# Fitting a minibinder to adenylate kinase

This site on a Bacteroidota adenylate kinase poses a problem of mixed chemistry. Aromatic rings and prolines lie among charged side chains and exposed backbone, so a binder must cover nonpolar surface while compensating polar groups for the water they lose.

Target sequence: MRIHILGASGSGTTTLGQHLYQRTGIPHFDSDYYFWLPTTPPFLEKRNPDERMAMLNGDLAGLKSYILTGSVVSWGESMKSKFDLIIFLTIPPAIRLERLRRRELERYGEIIYTNPERNKQHLDFMEWAAGYDQENFSGRSKIGQERWLAEVTCPVLRIEGDTTIEERMTQSLAKIEELSRNGLHSGMS

The starting minibinder has 88 residues: MSNRERFRRLERLLERLRREAPNMTPEEFRERLRRIMREVLEGVAISFEEVEPEFEALLRRYSNPRERAEYALHAFMRWLARAEARRR

Predicted starting complex, target first:
Amino acid sequence: MRIHILGASGSGTTTLGQHLYQRTGIPHFDSDYYFWLPTTPPFLEKRNPDERMAMLNGDLAGLKSYILTGSVVSWGESMKSKFDLIIFLTIPPAIRLERLRRRELERYGEIIYTNPERNKQHLDFMEWAAGYDQENFSGRSKIGQERWLAEVTCPVLRIEGDTTIEERMTQSLAKIEELSRNGLHSGMS
Amino acid sequence: MSNRERFRRLERLLERLRREAPNMTPEEFRERLRRIMREVLEGVAISFEEVEPEFEALLRRYSNPRERAEYALHAFMRWLARAEARRR
Repeated sequence: MRIHILGASGSGTTTLGQHLYQRTGIPHFDSDYYFWLPTTPPFLEKRNPDERMAMLNGDLAGLKSYILTGSVVSWGESMKSKFDLIIFLTIPPAIRLERLRRRELERYGEIIYTNPERNKQHLDFMEWAAGYDQENFSGRSKIGQERWLAEVTCPVLRIEGDTTIEERMTQSLAKIEELSRNGLHSGMS
Repeated sequence: MSNRERFRRLERLLERLRREAPNMTPEEFRERLRRIMREVLEGVAISFEEVEPEFEALLRRYSNPRERAEYALHAFMRWLARAEARRR
């Protein structure tokens, strides 16, 4: 089972991927590892697109099952057929942005508030992150992800609202089980 | 030992390290994390020396103990996948 978990920053895609690995044994990978060069601080420099694809394909090679968290919407046409299931997480914008603010504080410490240059970077990031839910946002957006999802050929499980990890796991495991049963019977088609 | 068991062992070791982190210097934390990552690769068909550059890049990228633990788990998943691919 090849699974993609898609959503905005702060939507909990990585957490769900980790929990699914623990329950199913399906190995979990995160797209941010491939997308970004390992700089200090992180998330400053993008990896070359051909290199990120070579790294990802190399790590996934020979695997019959995997979970890939984090958007691959802009990674090329081949990604549209690489999955058997996509799980699309959406949560209320205010909850998502508060999670991101806490993560920024945990990651960098109080300098995001006390240092003027770091505070500006933090505010710019929070503004960019808020753009996800806005129409005509040029960055990563819900509308952009929805457009991409309309072009994929696999089932899409939508999990919407302020859901708990338990609710997400219940829905995800049920869908995985359904598709596994249908795959056993699909020899008729 | 299965790879899922290895991963759970790493999770427990990293959680303990994270809890102890406030009582360590940054250098002590780095050396403890290095020893943990080397230990959990015992019996895996990939050596720590082979993945050490990737581990060092992780340390340069993340200074926060929580993030270091989180991304160490992710790195270990990739290393286990590479080791499994080599068998076939």

All structures and outcomes here are computed, not measured at the bench. Each step alters the best design so far, the reference, and is compared with it.

## Step 1: Arg61His

Predicted affinity following Arg61His turns out much higher. In binder helix 3, arginine rests against target Pro38 and hydrogen-bonds through its own backbone to target Thr40. Histidine keeps both contacts and adds a hydrogen bond to the Pro38 backbone, probably because its compact ring holds a donor at a suitable distance. This variant becomes the reference.

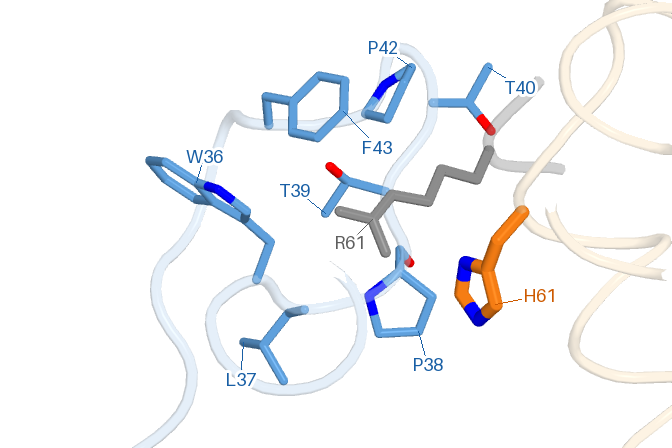
Arg61His beside target Pro38 and Thr40, with the old side chain gray, the new one orange and target residues blue. The close-ups each come from a single predicted structure, whose polar contacts are dashed; some don't hold up in repeat predictions, and the text doesn't count them.

## Step 2: Met77Glu/Ala85Phe

The binder bearing Met77Glu/Ala85Phe is predicted to stick far worse than the reference. In helix 4, Met77 lies against target Tyr21, Pro27 and Phe29, while Ala85 grazes target Ala61. The variant has no reliable placement and is dropped. Burying a carboxylate among those rings is a plausible cause, but the bulky phenylalanine may contribute.

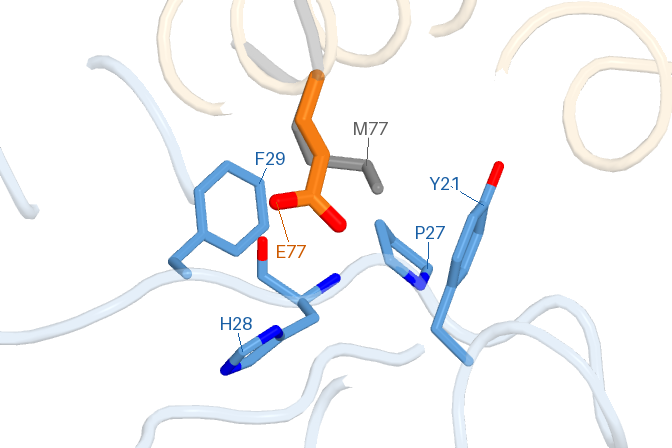
Met77Glu, laid onto the earlier design's pose, with target Tyr21, Pro27 and Phe29.

## Step 3: Arg4Ala

If Arg4Ala goes ahead, the reference is expected to remain much the better binder. Arg4, in helix 1, covers target Tyr21, Gln22 and Gly25 and hydrogen-bonds to the backbone of target Gln22 and Arg23. A methyl group presumably replaces too little of this, and no convincing complex emerges.

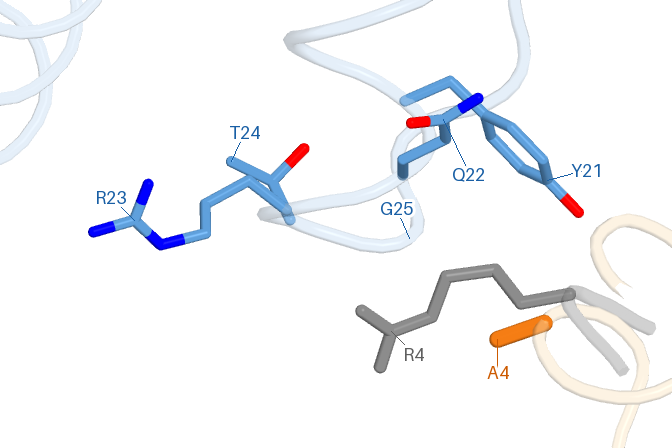
Arg4Ala facing the target segment from Tyr21 to Gly25.

## Step 4: Glu54Lys

For Glu54Lys, the predicted call is sharply reduced binding. Glu54, in helix 3, hydrogen-bonds to target Tyr33, whereas the lysine variant cannot be placed with confidence. Lysine removes an acceptor and reverses the charge, and either could matter. Glutamate stays.

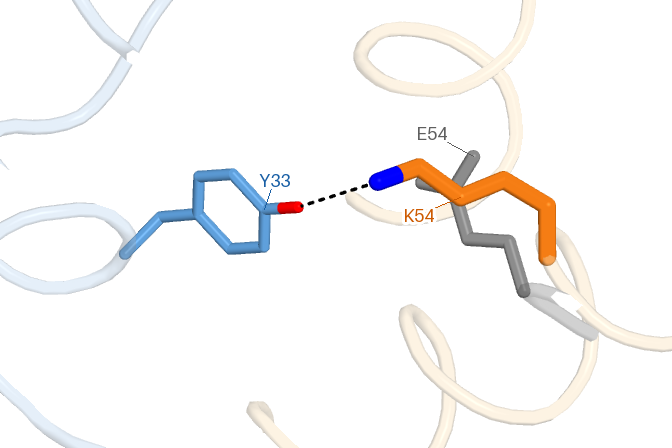
Glu54Lys next to target Tyr33.

## Step 5: Arg4Val/Phe7Tyr

According to the structural model, Arg4Val/Phe7Tyr increases binding. In helix 1, valine gives up arginine's hydrogen bonds but still sits against target Tyr21 and Gln22, and Tyr7 keeps phenylalanine's contact with Tyr21. Elsewhere, binder Met77 gains contact with target His28, and binder Arg66 comes near the like-charged target Arg107.

Branched nonpolar bulk may be enough at position 4, though neither substitution can be credited alone. Both are carried forward.

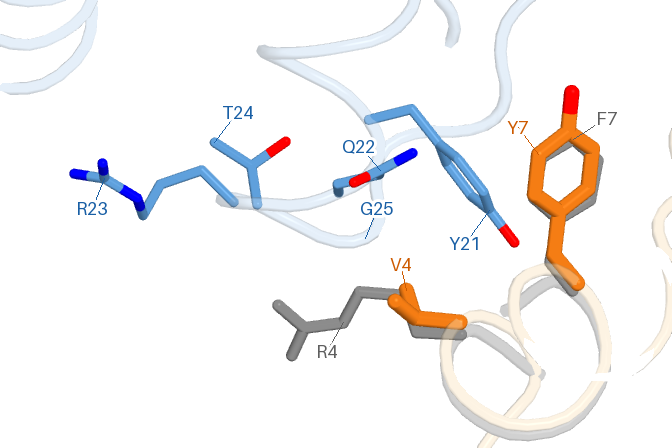
Arg4Val/Phe7Tyr alongside target Tyr21 and Gln22.

## Step 6: His61Arg/His74Glu

His61Arg/His74Glu, applied to this binder, yields a far looser predicted interaction, with no dependable pose. The first substitution undoes step 1. The second replaces a helix 4 histidine that nestles among target Phe29, Tyr33 and Tyr34 and hydrogen-bonds to the target's Asp30 backbone. An acid seems ill suited there, but the two effects are confounded. Neither is kept.

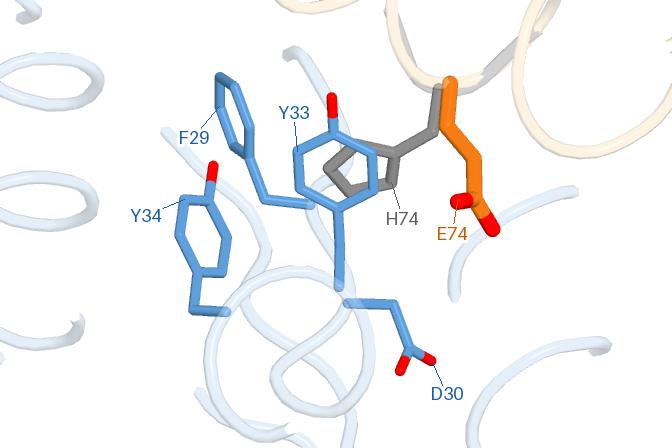
His74Glu, laid onto the earlier design's pose, with target Phe29, Asp30, Tyr33 and Tyr34.

## Step 7: Val4Ser/Tyr62Ser

Computed affinity after Val4Ser/Tyr62Ser comes out much lower. In the reference, Val4 meets target Tyr21 and Gln22, and the binder's loop residue Tyr62 leans on target Pro38. The variant's position is uncertain, perhaps because two small polar serines strip packing surface from both patches. The reference stands.

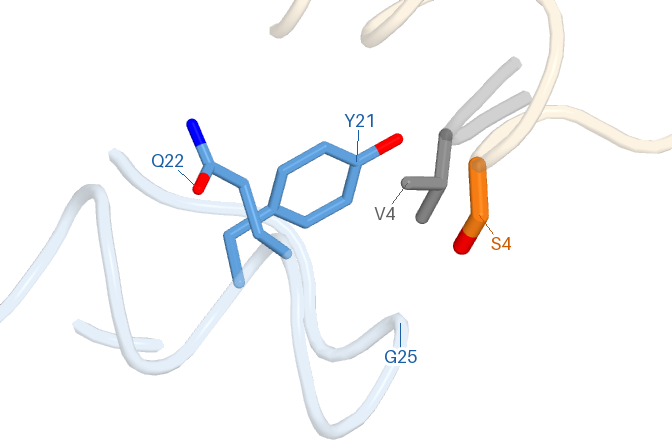
Val4Ser near target Tyr21, Gln22 and Gly25.

## Step 8: Val4Ala/Arg8Glu

With Val4Ala/Arg8Glu, the binder is expected to hold the target far less well than the reference does. Alanine trims the helix 1 contact with target Tyr21 and Gln22, while glutamate cannot donate the hydrogen bond that Arg8 makes to the Gln22 backbone. Either loss might explain why no trustworthy pose results, and the pair is discarded.

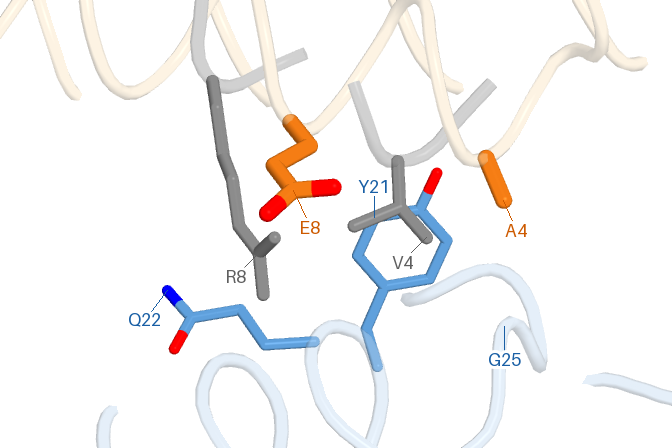
Val4Ala/Arg8Glu opposite target Tyr21, Gln22 and Gly25.

## Step 9: Asn64His

If Asn64His is made, the predicted result roughly matches the reference. The asparagine, in the binder loop before helix 4, has no persistent target partner, and histidine only brushes target Arg107. So marginal a contact apparently adds little, and it is not adopted.

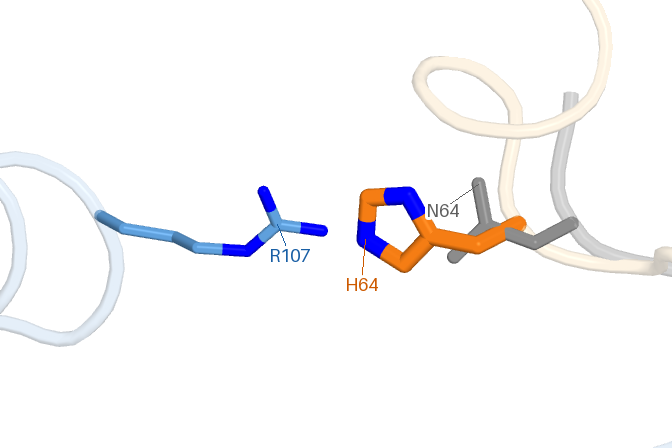
Asn64His near target Arg107.

## Step 10: His74Asp

The prediction for His74Asp is a large loss of binding. Histidine's contacts with target Phe29, Tyr33, Tyr34 and the Asp30 backbone give way to an ill-defined complex, so His74 stays. Together with step 6, this suggests that a carboxylate, costly to desolvate and close to a target acid, is a poor replacement for a ring here.

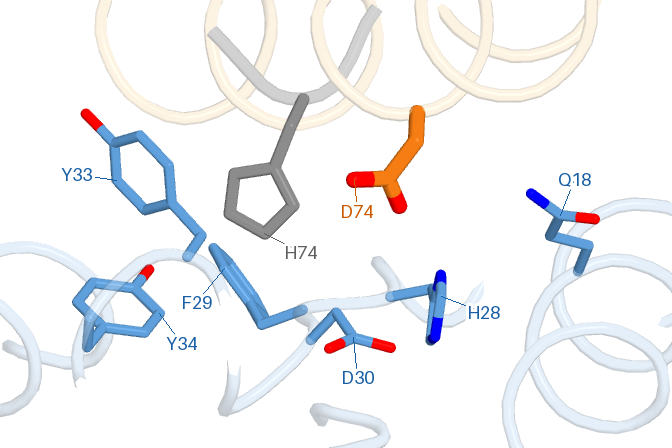
His74Asp among target Phe29, Asp30, Tyr33 and Tyr34.

## Step 11: Val4Ala

In the model, Val4Ala greatly decreases binding. Removing two methyl groups from the side chain that meets target Tyr21 and Gln22 is enough to leave the binder without a credible pose. As in step 3, alanine appears too small, and valine stays. The loss in step 8 therefore need not involve Arg8Glu at all.

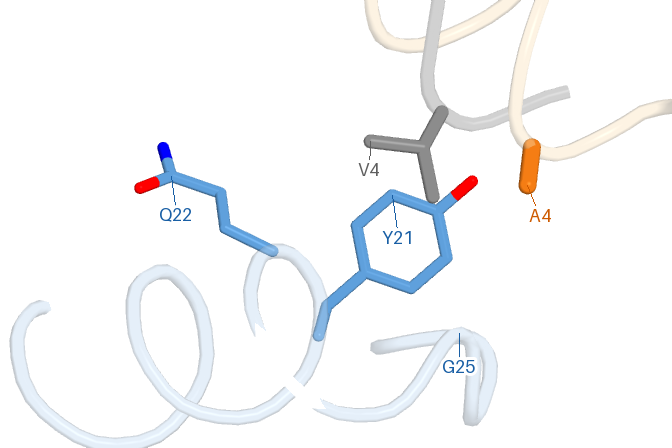
Val4Ala beside target Tyr21, Gln22 and Gly25.

## Step 12: Met77Tyr/Ala81Val

Met77Tyr/Ala81Val yields a binder predicted to be much looser. Along helix 4, Met77 fits against target Tyr21, Pro27, His28 and Phe29, and Ala81 against target Phe29 and Leu63. The variant finds no settled arrangement and is set aside. Enlarging both residues may overfill a close fit, though either alone could be responsible.

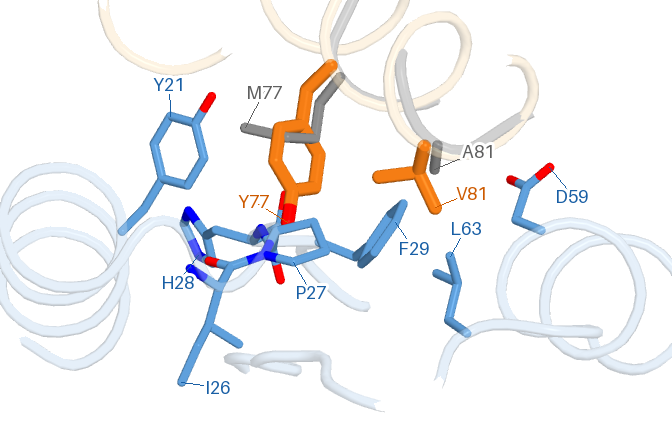
Met77Tyr/Ala81Val, laid onto the earlier design's pose, with target Tyr21, Pro27, Phe29 and Leu63.

## Step 13: His61Arg

Modelled affinity following His61Arg is lower. Arginine retains the packing against target Pro38 and the backbone link to target Thr40, but loses the hydrogen bond to the Pro38 backbone, supporting the reading of step 1. Binder Arg66 also moves clear of target Arg107, evidently without compensating. Histidine stays. This loss is milder than in step 6, which implicates His74Glu there.

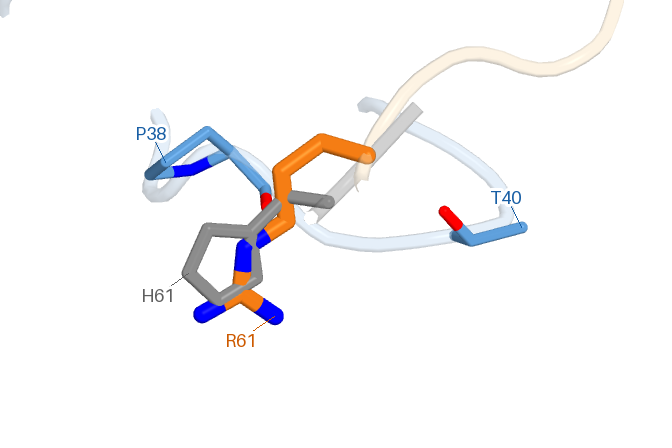
His61Arg with target Pro38 and Thr40.

## Step 14: Leu80Phe

For Leu80Phe, the computed verdict is reduced binding. Leu80, in helix 4, only skims target Tyr21, and phenylalanine makes no lasting target contact. So small a difference does not really explain the result. Leucine is retained.

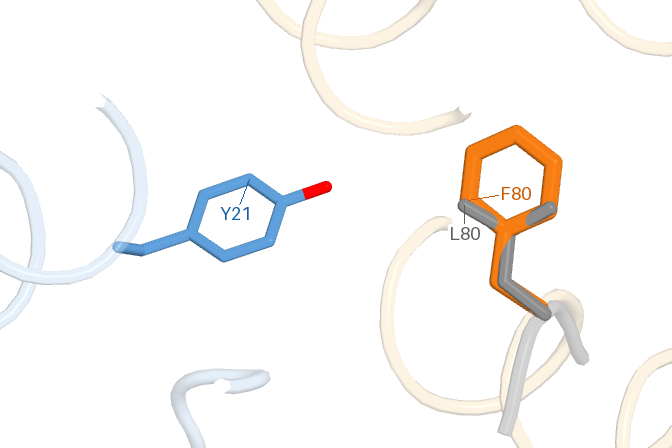
Leu80Phe near target Tyr21.

## Step 15: Ala85Val

According to the model, Ala85Val strengthens binding. Near the end of helix 4, alanine scarcely reaches target Ala61, whereas valine settles against target Gly62 and Leu63. A modest increase in nonpolar bulk seems to close the gap to this loop. The like-charge approach of binder Arg66 to target Arg107 also disappears. This is the new reference.

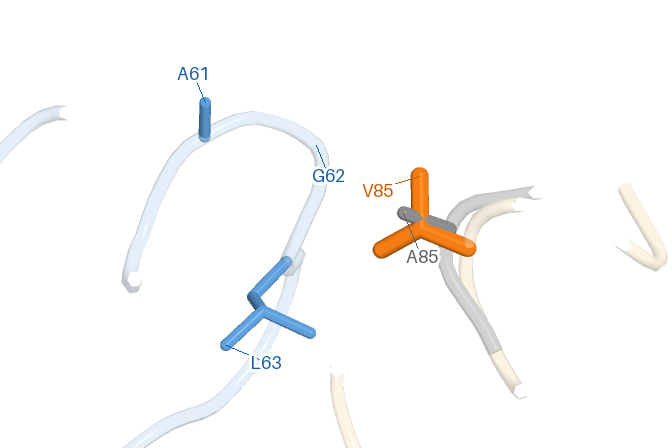
Ala85Val beside target Ala61, Gly62 and Leu63.

## Step 16: Glu11Asp

Glu11Asp yields a binder predicted to be about equivalent to the reference. Glu11, in helix 1, hydrogen-bonds to target Gln22, while the shorter aspartate has no regular partner, and binder Arg66 again approaches target Arg107. The lost bond seems to be worth little, perhaps because water readily replaces it. Glutamate remains.

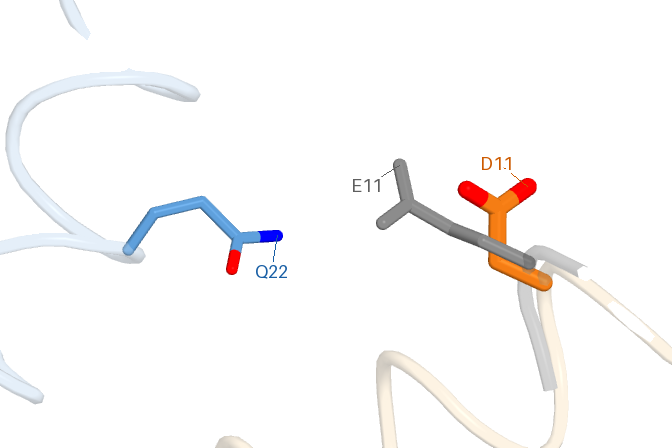
Glu11Asp opposite target Gln22.

## Step 17: Asn64His/Arg66Tyr

With Asn64His/Arg66Tyr in place, the variant is expected to outperform the reference. Beforehand, the loop residue Asn64 hydrogen-bonds to the backbone of target Arg107, and Arg66, in helix 4, forms a salt bridge with target Glu106. Afterwards, His64 lies against target Tyr108, and Tyr66 both packs against and hydrogen-bonds to Arg107. Binder Glu67 gains a hydrogen bond to Tyr108 and the Val4 backbone gains one to target Tyr21, while binder His74 loses its bond to the target's Asp30 backbone.

A neutral ring is plausibly a better neighbor for Arg107 than another cation. Asn64His alone made little difference in step 9, which points to tyrosine or to cooperation between the two, but Arg66Tyr is never tested alone. Both are kept.

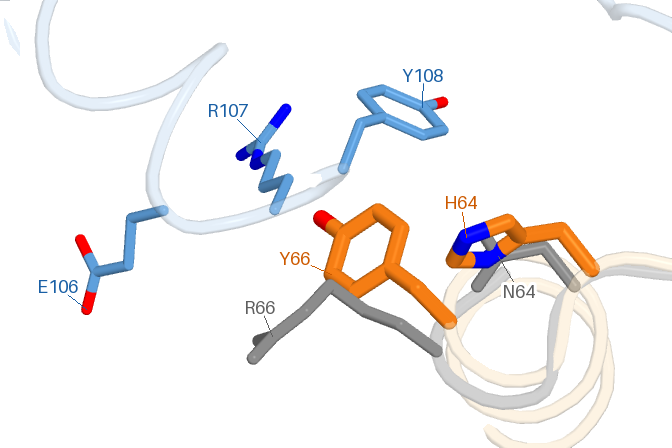
Asn64His/Arg66Tyr with target Glu106, Arg107 and Tyr108.

## Arg4Val/Phe7Tyr/Arg61His/Asn64His/Arg66Tyr/Ala85Val

The design from step 17 is the best overall. Its interface is modelled with confidence, and it is predicted to bind far better than the start.

Final sequence: MSNVERYRRLERLLERLRREAPNMTPEEFRERLRRIMREVLEGVAISFEEVEPEFEALLRHYSHPYERAEYALHAFMRWLARAEVRRR

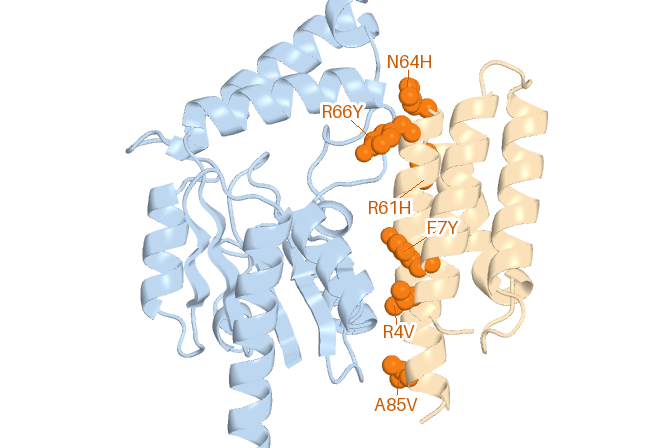
The whole final complex, with the target pale blue, the binder pale orange and side chains that differ from the start as orange spheres.

## What this target wants from a binder

The predictions favor a closely fitted helix 4 across the target's aromatic surface. That means a histidine ring at binder position 74 against target Tyr33 and Tyr34, flexible methionine at 77 against target Tyr21 and Pro27, and valine at 85 reaching target Gly62 and Leu63. Alanine is the cautious choice at 81, although positions 77 and 81 are changed only in double substitutions.

On helix 1, position 4 needs enough side chain to cover target Tyr21 and Gln22, as valine and arginine have, and the preferred design pairs Val4 with Tyr7. At binder position 61, histidine is favored over arginine, apparently for its hydrogen bond to the backbone of target Pro38. Beside target Arg107 and Tyr108, the favored pair is binder His64 and Tyr66.

The predictions argue against alanine at 4, an acid at 74, phenylalanine at 80 and lysine at 54, even though Glu54 is not among the final contacts. Less certainly, they discourage an acid at 77 or extra bulk at 77 and 81. Hydrogen bonds need judging individually: the one from His61 appears to matter, whereas the one from Glu11 can go with little change in predicted binding.